Shaping a minibinder against an abasic site processing protein

A loop tryptophan is the most distinctive residue of the binding site on this target, the abasic site processing protein from Colwelliaceae. The site also contains a run of aliphatic residues and several basic side chains.

The target sequence is: MCGRINVIDDPLCQLVSDVLGINFATESNPDLCPSQKVATIIQPGQFQQLNADWGLNTHWQSSLLINARAEQVASKPTFKDAFVHSRCLVPCSGWYEWKSVTTDNKAQKQKYLFSHSDNEPFYMAGILFNPESPQLVTLTTQARDHCNDYHHRMPVLIPKEEISAWFDTPSHQLNELMHNATTTTIKVAKVA

The starting design, a helical minibinder of 63 residues, is: VPEYLSEEQIKAIAAALGHPAGEPLTDEEIYFIADYVDHAADEAGKDPADVTYEDFKQFLRDQ

Predicted structure:
Amino acid sequence: MCGRINVIDDPLCQLVSDVLGINFATESNPDLCPSQKVATIIQPGQFQQLNADWGLNTHWQSSLLINARAEQVASKPTFKDAFVHSRCLVPCSGWYEWKSVTTDNKAQKQKYLFSHSDNEPFYMAGILFNPESPQLVTLTTQARDHCNDYHHRMPVLIPKEEISAWFDTPSHQLNELMHNATTTTIKVAKVA
Amino acid sequence: VPEYLSEEQIKAIAAALGHPAGEPLTDEEIYFIADYVDHAADEAGKDPADVTYEDFKQFLRDQ
Repeated sequence: MCGRINVIDDPLCQLVSDVLGINFATESNPDLCPSQKVATIIQPGQFQQLNADWGLNTHWQSSLLINARAEQVASKPTFKDAFVHSRCLVPCSGWYEWKSVTTDNKAQKQKYLFSHSDNEPFYMAGILFNPESPQLVTLTTQARDHCNDYHHRMPVLIPKEEISAWFDTPSHQLNELMHNATTTTIKVAKVA
Repeated sequence: VPEYLSEEQIKAIAAALGHPAGEPLTDEEIYFIADYVDHAADEAGKDPADVTYEDFKQFLRDQ
């Protein structure tokens, strides 16, 4: 689903601020949901923080599009212009997935937290819409390695060393960066 | 217009999302509906071409 984000301000805010050279500030939300405000990073010239509502809708309905598939984002009419002009990053502590399990002859959904093994931030790739009232769509990709044991999709995660490339590279050259080539730093734990 | 969606399927999905009856869909609205079908496919673990209307209704209930 890639629709629940873990944000724990300590040490996230200090680590992001140190990596980007800005004063990144957000409040902890261990259950950040669609429609809620999300702290994002943009680069209009220098790195800066922009808060956006998670999800895109039409004026005639309230259901939200929260994700876009990275494999198609550059060609899909809904997403292609934002992918060229309005890329962002979402610094976070982790994300959640649910997996069906059978316990005591009952089908149940087990919650799992995906986090960085060194307690470093993840930088989720996203795109922004409606600059006067910013709306965020996060990018997903095929789940890799042990992540695929839980769900078929995962968020696109940009390594901190590639943040400048995410913003400065022409959009038609970003495919390799969106594959999540390294997953060894992703640990998964059950959540009660 | 996505090839894997019939005009009838697009109208049914639009109605389920609350699109006003009797109004034509714009190209932008059709593309947005196709993006919803992609999201429902991901949640169902299916290719978009294999998503049923029941799968889509279940996706909306789970939101």

All structures and binding changes here are computed predictions, not measurements.

At the start, binder residues L17, H19 and E29 gather around the tryptophan, target W60. The binder's second helix lays F32 and Y36 against target L65 and its neighbors, and supplies three aspartates: D35 and D38 pair with target K76, and D42 with target R69. Each candidate makes one or more replacements in the best binder so far, called the incumbent.

1. With D42->L, predicted binding comes out weaker than for the incumbent. Binder D42 forms a salt bridge with target R69 and rests against target R153. Leucine cannot pair with a charge, which may explain the loss, although the candidate cannot be placed reliably enough to read its contacts. D42 stays.

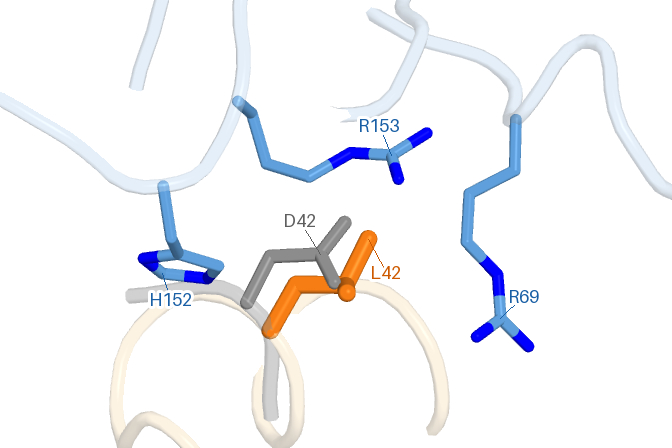
D42->L beside target R69, H152 and R153, with the old side chain gray, the new one orange and target residues blue. Dashes in these pictures mark polar contacts in a single prediction; the text counts only contacts that most of the models share.

2. The model suggests that E43->I leaves affinity about where it was. Binder E43 only grazes target M1 and H151, whereas isoleucine settles against the methionine. This nonpolar contact brings no clear advantage, and the starting design remains the incumbent.

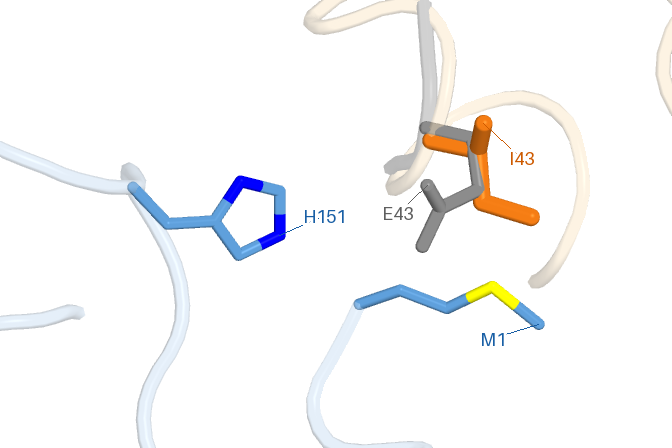
E43->I near target M1 and H151.

3. Against the target, the D42->Y candidate is predicted to perform worse than the incumbent. Tyrosine lies against target R69 and R153 but forms no salt bridge. Binder D35 also loses its salt bridge to target K76 and its contacts with target L65 and F79. Bulk appears to be a poor substitute for charge here, and D42 is kept.

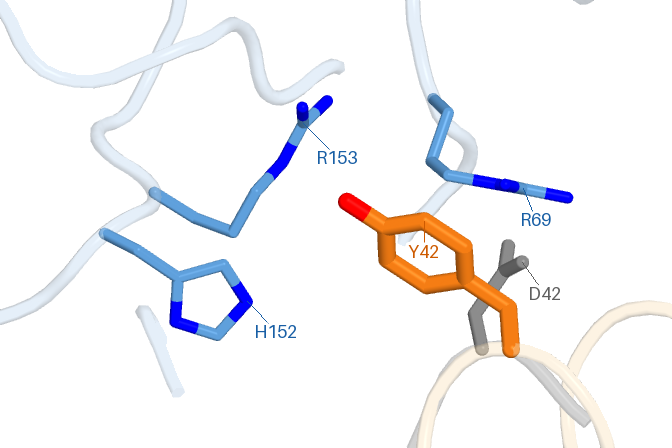
D42->Y at target R69, H152 and R153, with the old binder laid onto the new pose.

4. L17->F is worth a look, because it improves predicted binding. Leucine, in the binder's first helix, touches only target W60, while phenylalanine also reaches target S63. Binder I33 now meets the tryptophan too, and binder E29 gains a hydrogen bond to target H59. In this design, the benefit may come from a fuller fit around the loop. The candidate becomes the incumbent.

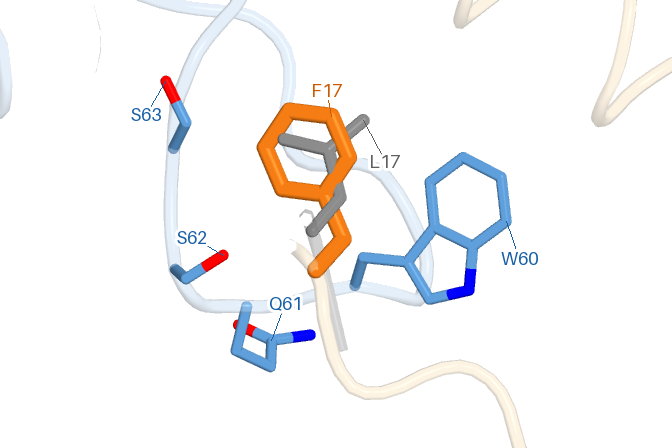
L17->F beside target W60, Q61, S62 and S63.

5. With Y36->F and H39->L together, modelled binding comes out stronger than for the incumbent. Phenylalanine keeps the ring against target S63, L64 and L65 but gives up hydrogen bonds to target T58 and the S63 backbone. Leucine stays against target L65 and N67, without histidine's hydrogen bonds to the target backbone at I66 and N67. Nonpolar side chains plausibly suit this leucine-rich patch, but neither replacement can be credited alone. Both are carried forward.

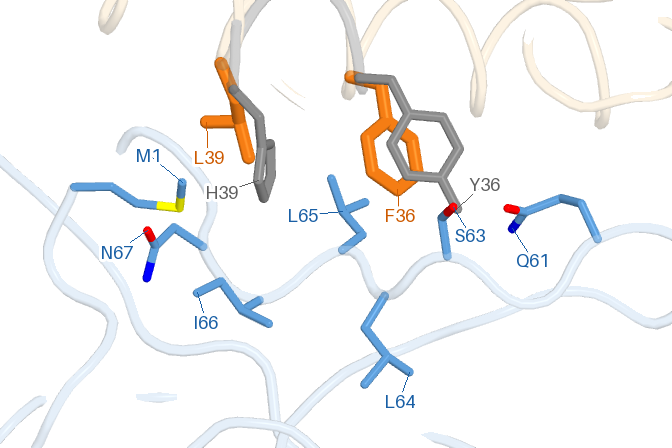
Y36->F and H39->L along target M1, Q61 and S63 through N67.

6. The model suggests that D38->E leaves affinity lower than before. Either acid forms a salt bridge with target K76, but the hydrogen bond from binder Y4 to that lysine disappears. Glutamate's extra methylene may disturb the arrangement around the lysine even though the charge is conserved. D38 stays.

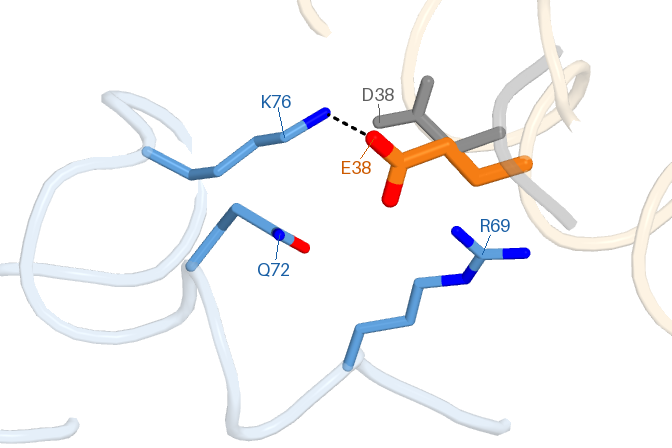
D38->E near target R69, Q72 and K76.

7. The D35->Y candidate is expected to perform far worse against the target than the incumbent. Binder D35 pairs with target K76, hydrogen-bonds to target T78 and fits against target L65 and F79. The tyrosine candidate has no trustworthy bound position, so its contacts are unknown. A large neutral ring probably cannot reproduce this compact polar network, and D35 is retained.

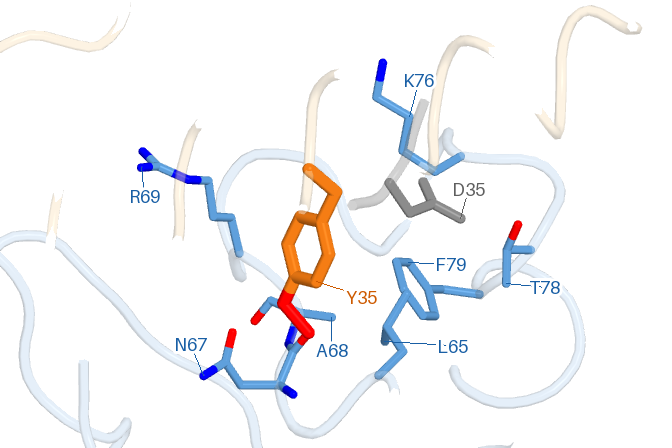
D35->Y among target residues including L65, K76, T78 and F79.

8. The pair F17->Y and L39->Q merits attention, because it impairs predicted binding. Tyrosine touches target W60, Q61 and S63, as phenylalanine does. Glutamine adds hydrogen bonds to the target backbone at L64, I66 and N67, while binder Y4, D42 and E43 lose theirs to target K76, H152 and M1, respectively. New hydrogen bonds need not repay the cost of taking a polar group out of water, though either replacement could be responsible. Neither is kept.

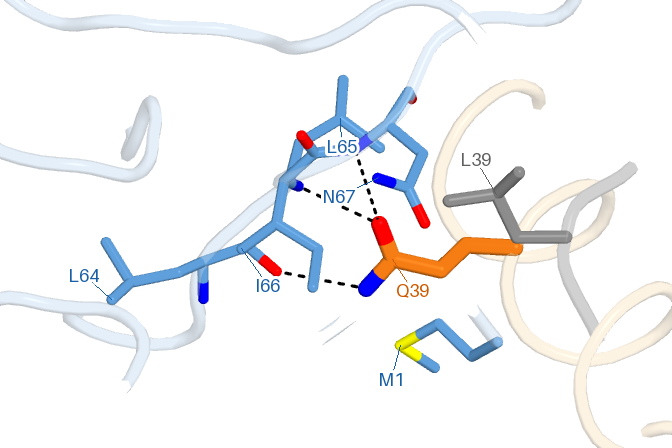
L39->Q beside target M1 and L64 through N67.

9. With H19->V, computed binding comes out about equal to that of the incumbent. Histidine, in a binder loop, leans on target W60, which the smaller valine hardly reaches. This particular contact with the tryptophan therefore seems to contribute little. The incumbent keeps H19.

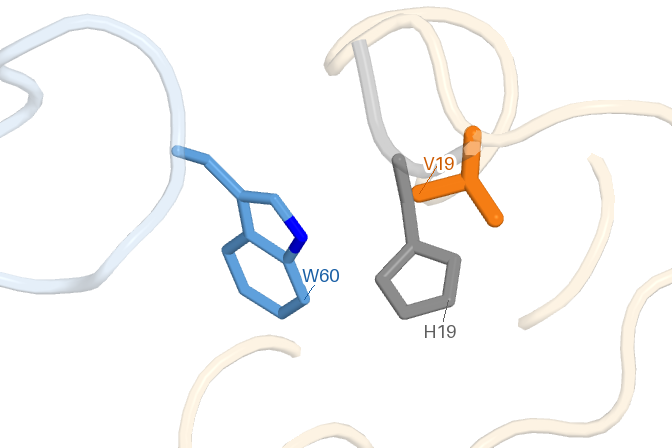
H19->V beside target W60.

10. The model suggests that E43->I, now tried on the current incumbent, leaves affinity essentially unchanged. Here binder E43 touches target M1 and hydrogen-bonds to its backbone. Isoleucine preserves the touch without the bond, and binder F59 loses contact with the same methionine. The hydrogen bond appears dispensable, but with no gain, E43 stays.

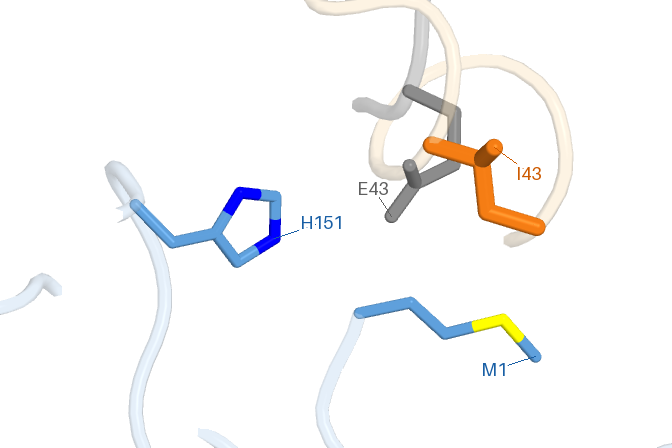
E43->I with target M1 and H151.

11. Against the target, the D42->N candidate is predicted to perform far worse than the incumbent. Asparagine hydrogen-bonds to target R69 in place of the salt bridge, and the contacts with target H152 and R153 vanish, as does the bond from binder Y4 to target K76. Because the amide is nearly the same size as the acid, this result, together with those for leucine and tyrosine, points to a need for negative charge. D42 is retained.

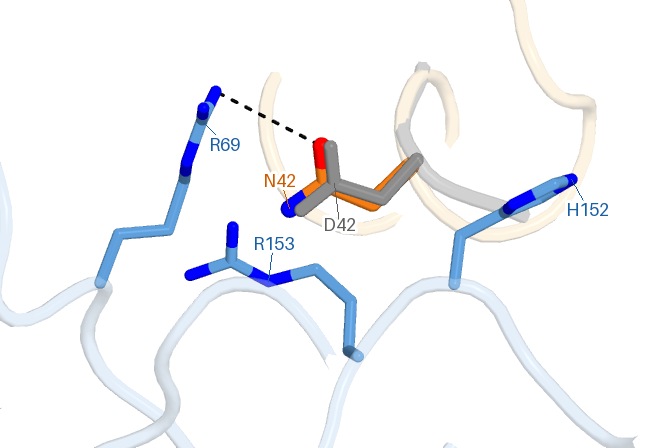
D42->N beside target R69, H152 and R153.

12. The pair I33->L and F59->Y is worth examining, because it weakens modelled binding. Leucine meets target W60 just as isoleucine does. In the binder's third helix, tyrosine gives up phenylalanine's contact with target M1 and only brushes target L64. Binder E43 loses its hydrogen bond to the target M1 backbone, while binder Q63 gains one to the target L64 backbone. Poorer coverage of the methionine is a possible cause, but the replacements cannot be judged separately. Both are dropped.

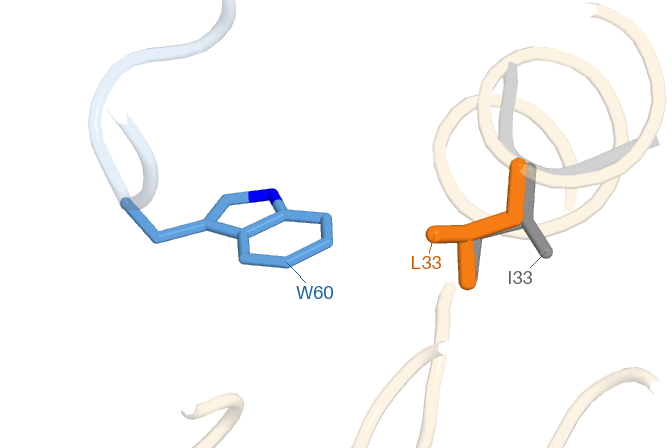
I33->L beside target W60.

13. With E43->G, predicted binding comes out weaker than for the incumbent. Glycine loses glutamate's hold on target M1 and makes no lasting contact of its own. Since isoleucine is tolerated here, the likely cost is lost packing or a more flexible helix, rather than lost charge. E43 stays.

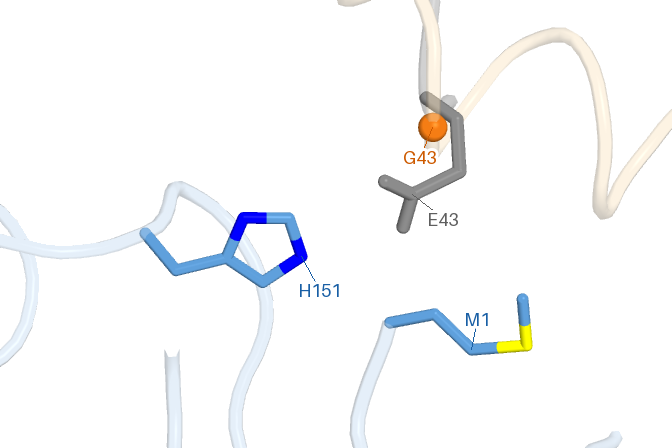
E43->G near target M1 and H151.

14. The model suggests that F17->L, which restores the starting residue, leaves affinity higher than before. Leucine keeps the contact with target W60 but releases target Q61 and S63, and binder F36 picks up Q61. Binder Y4 and I33 lose their links to target K76 and W60, respectively. These contacts do not readily explain the gain. The preference is the reverse of that in candidate 4, presumably because binder positions 36 and 39 have since changed. L17 is carried forward.

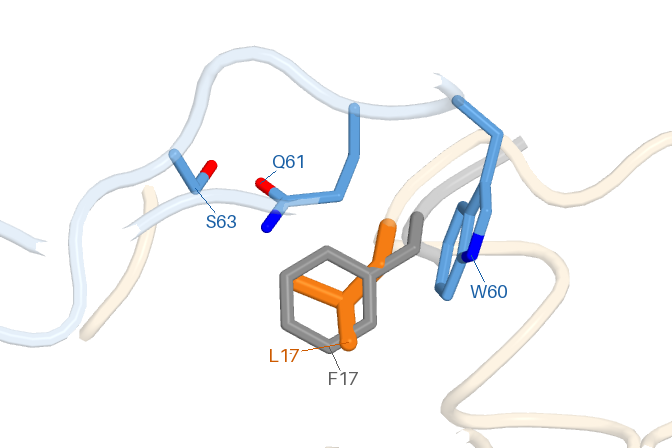
F17->L beside target W60, Q61 and S63.

15. The A44->L candidate is predicted to perform better against the target than the incumbent. Neither side chain makes a persistent target contact, so the effect is probably indirect, perhaps a change in how the second helix sits. Binder Y4 regains target K76, binder I33 regains target W60, and binder L17 takes over target Q61 from binder F36. The candidate becomes the incumbent.

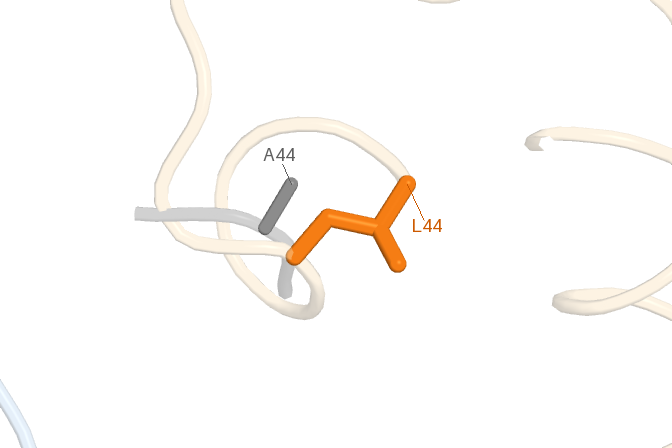
A44->L, with no target residue close enough to be drawn.

16. L39->P deserves a look, because it severely impairs predicted binding. Leucine touches target M1, L65 and N67, whereas proline retains only L65. Binder D38 also loses its salt bridge to target R69, and binder Y4 its hydrogen bond to target K76. Proline lacks the backbone amide hydrogen that a helix needs, so it probably distorts the main binding helix. L39 stays.

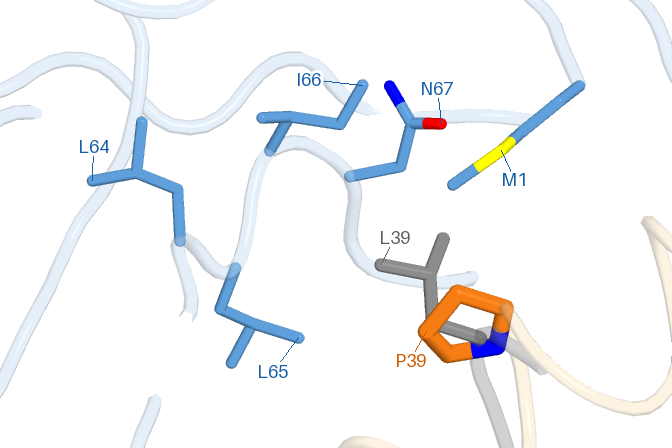
L39->P beside target M1 and L64 through N67.

The best design overall is candidate 15: VPEYLSEEQIKAIAAALGHPAGEPLTDEEIYFIADFVDLAADELGKDPADVTYEDFKQFLRDQ

It differs from the start by Y36->F, H39->L and A44->L. Its predicted binding is far better than that of the starting design, and its interface is modelled with confidence.

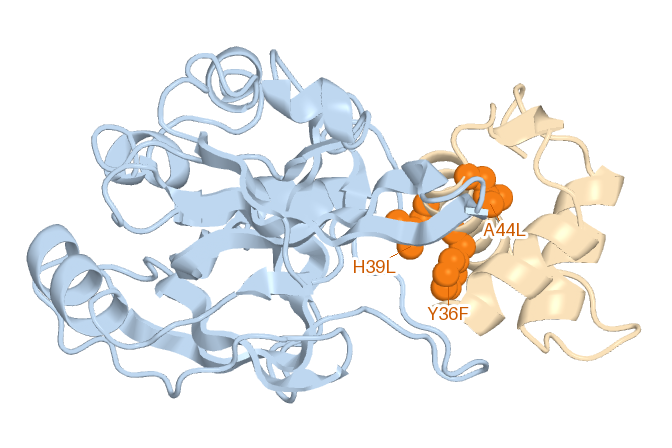
The final complex, with the target pale blue, the binder pale orange and the side chains that differ from the start as orange spheres.

The predictions favor a binder whose second helix combines short acids with a nonpolar face. Aspartates at binder positions 35, 38 and 42 meet target K76 and R69. Binder F32, F36 and L39 cover the region around target L65, although F32 is untested and the other two are supported as a pair. Binder L17 and I33 lie against target W60, with leucine preferred over phenylalanine at 17 once F36 and L39 are present. Leucine is also favored at binder position 44, despite lacking steady target contact, while position 19 tolerates valine and position 43 isoleucine.

The replacements to avoid most, according to the predictions, are tyrosine at binder position 35, proline at 39 and asparagine at 42. Leucine or tyrosine at 42, the longer glutamate at 38 and glycine at 43 are also disfavored.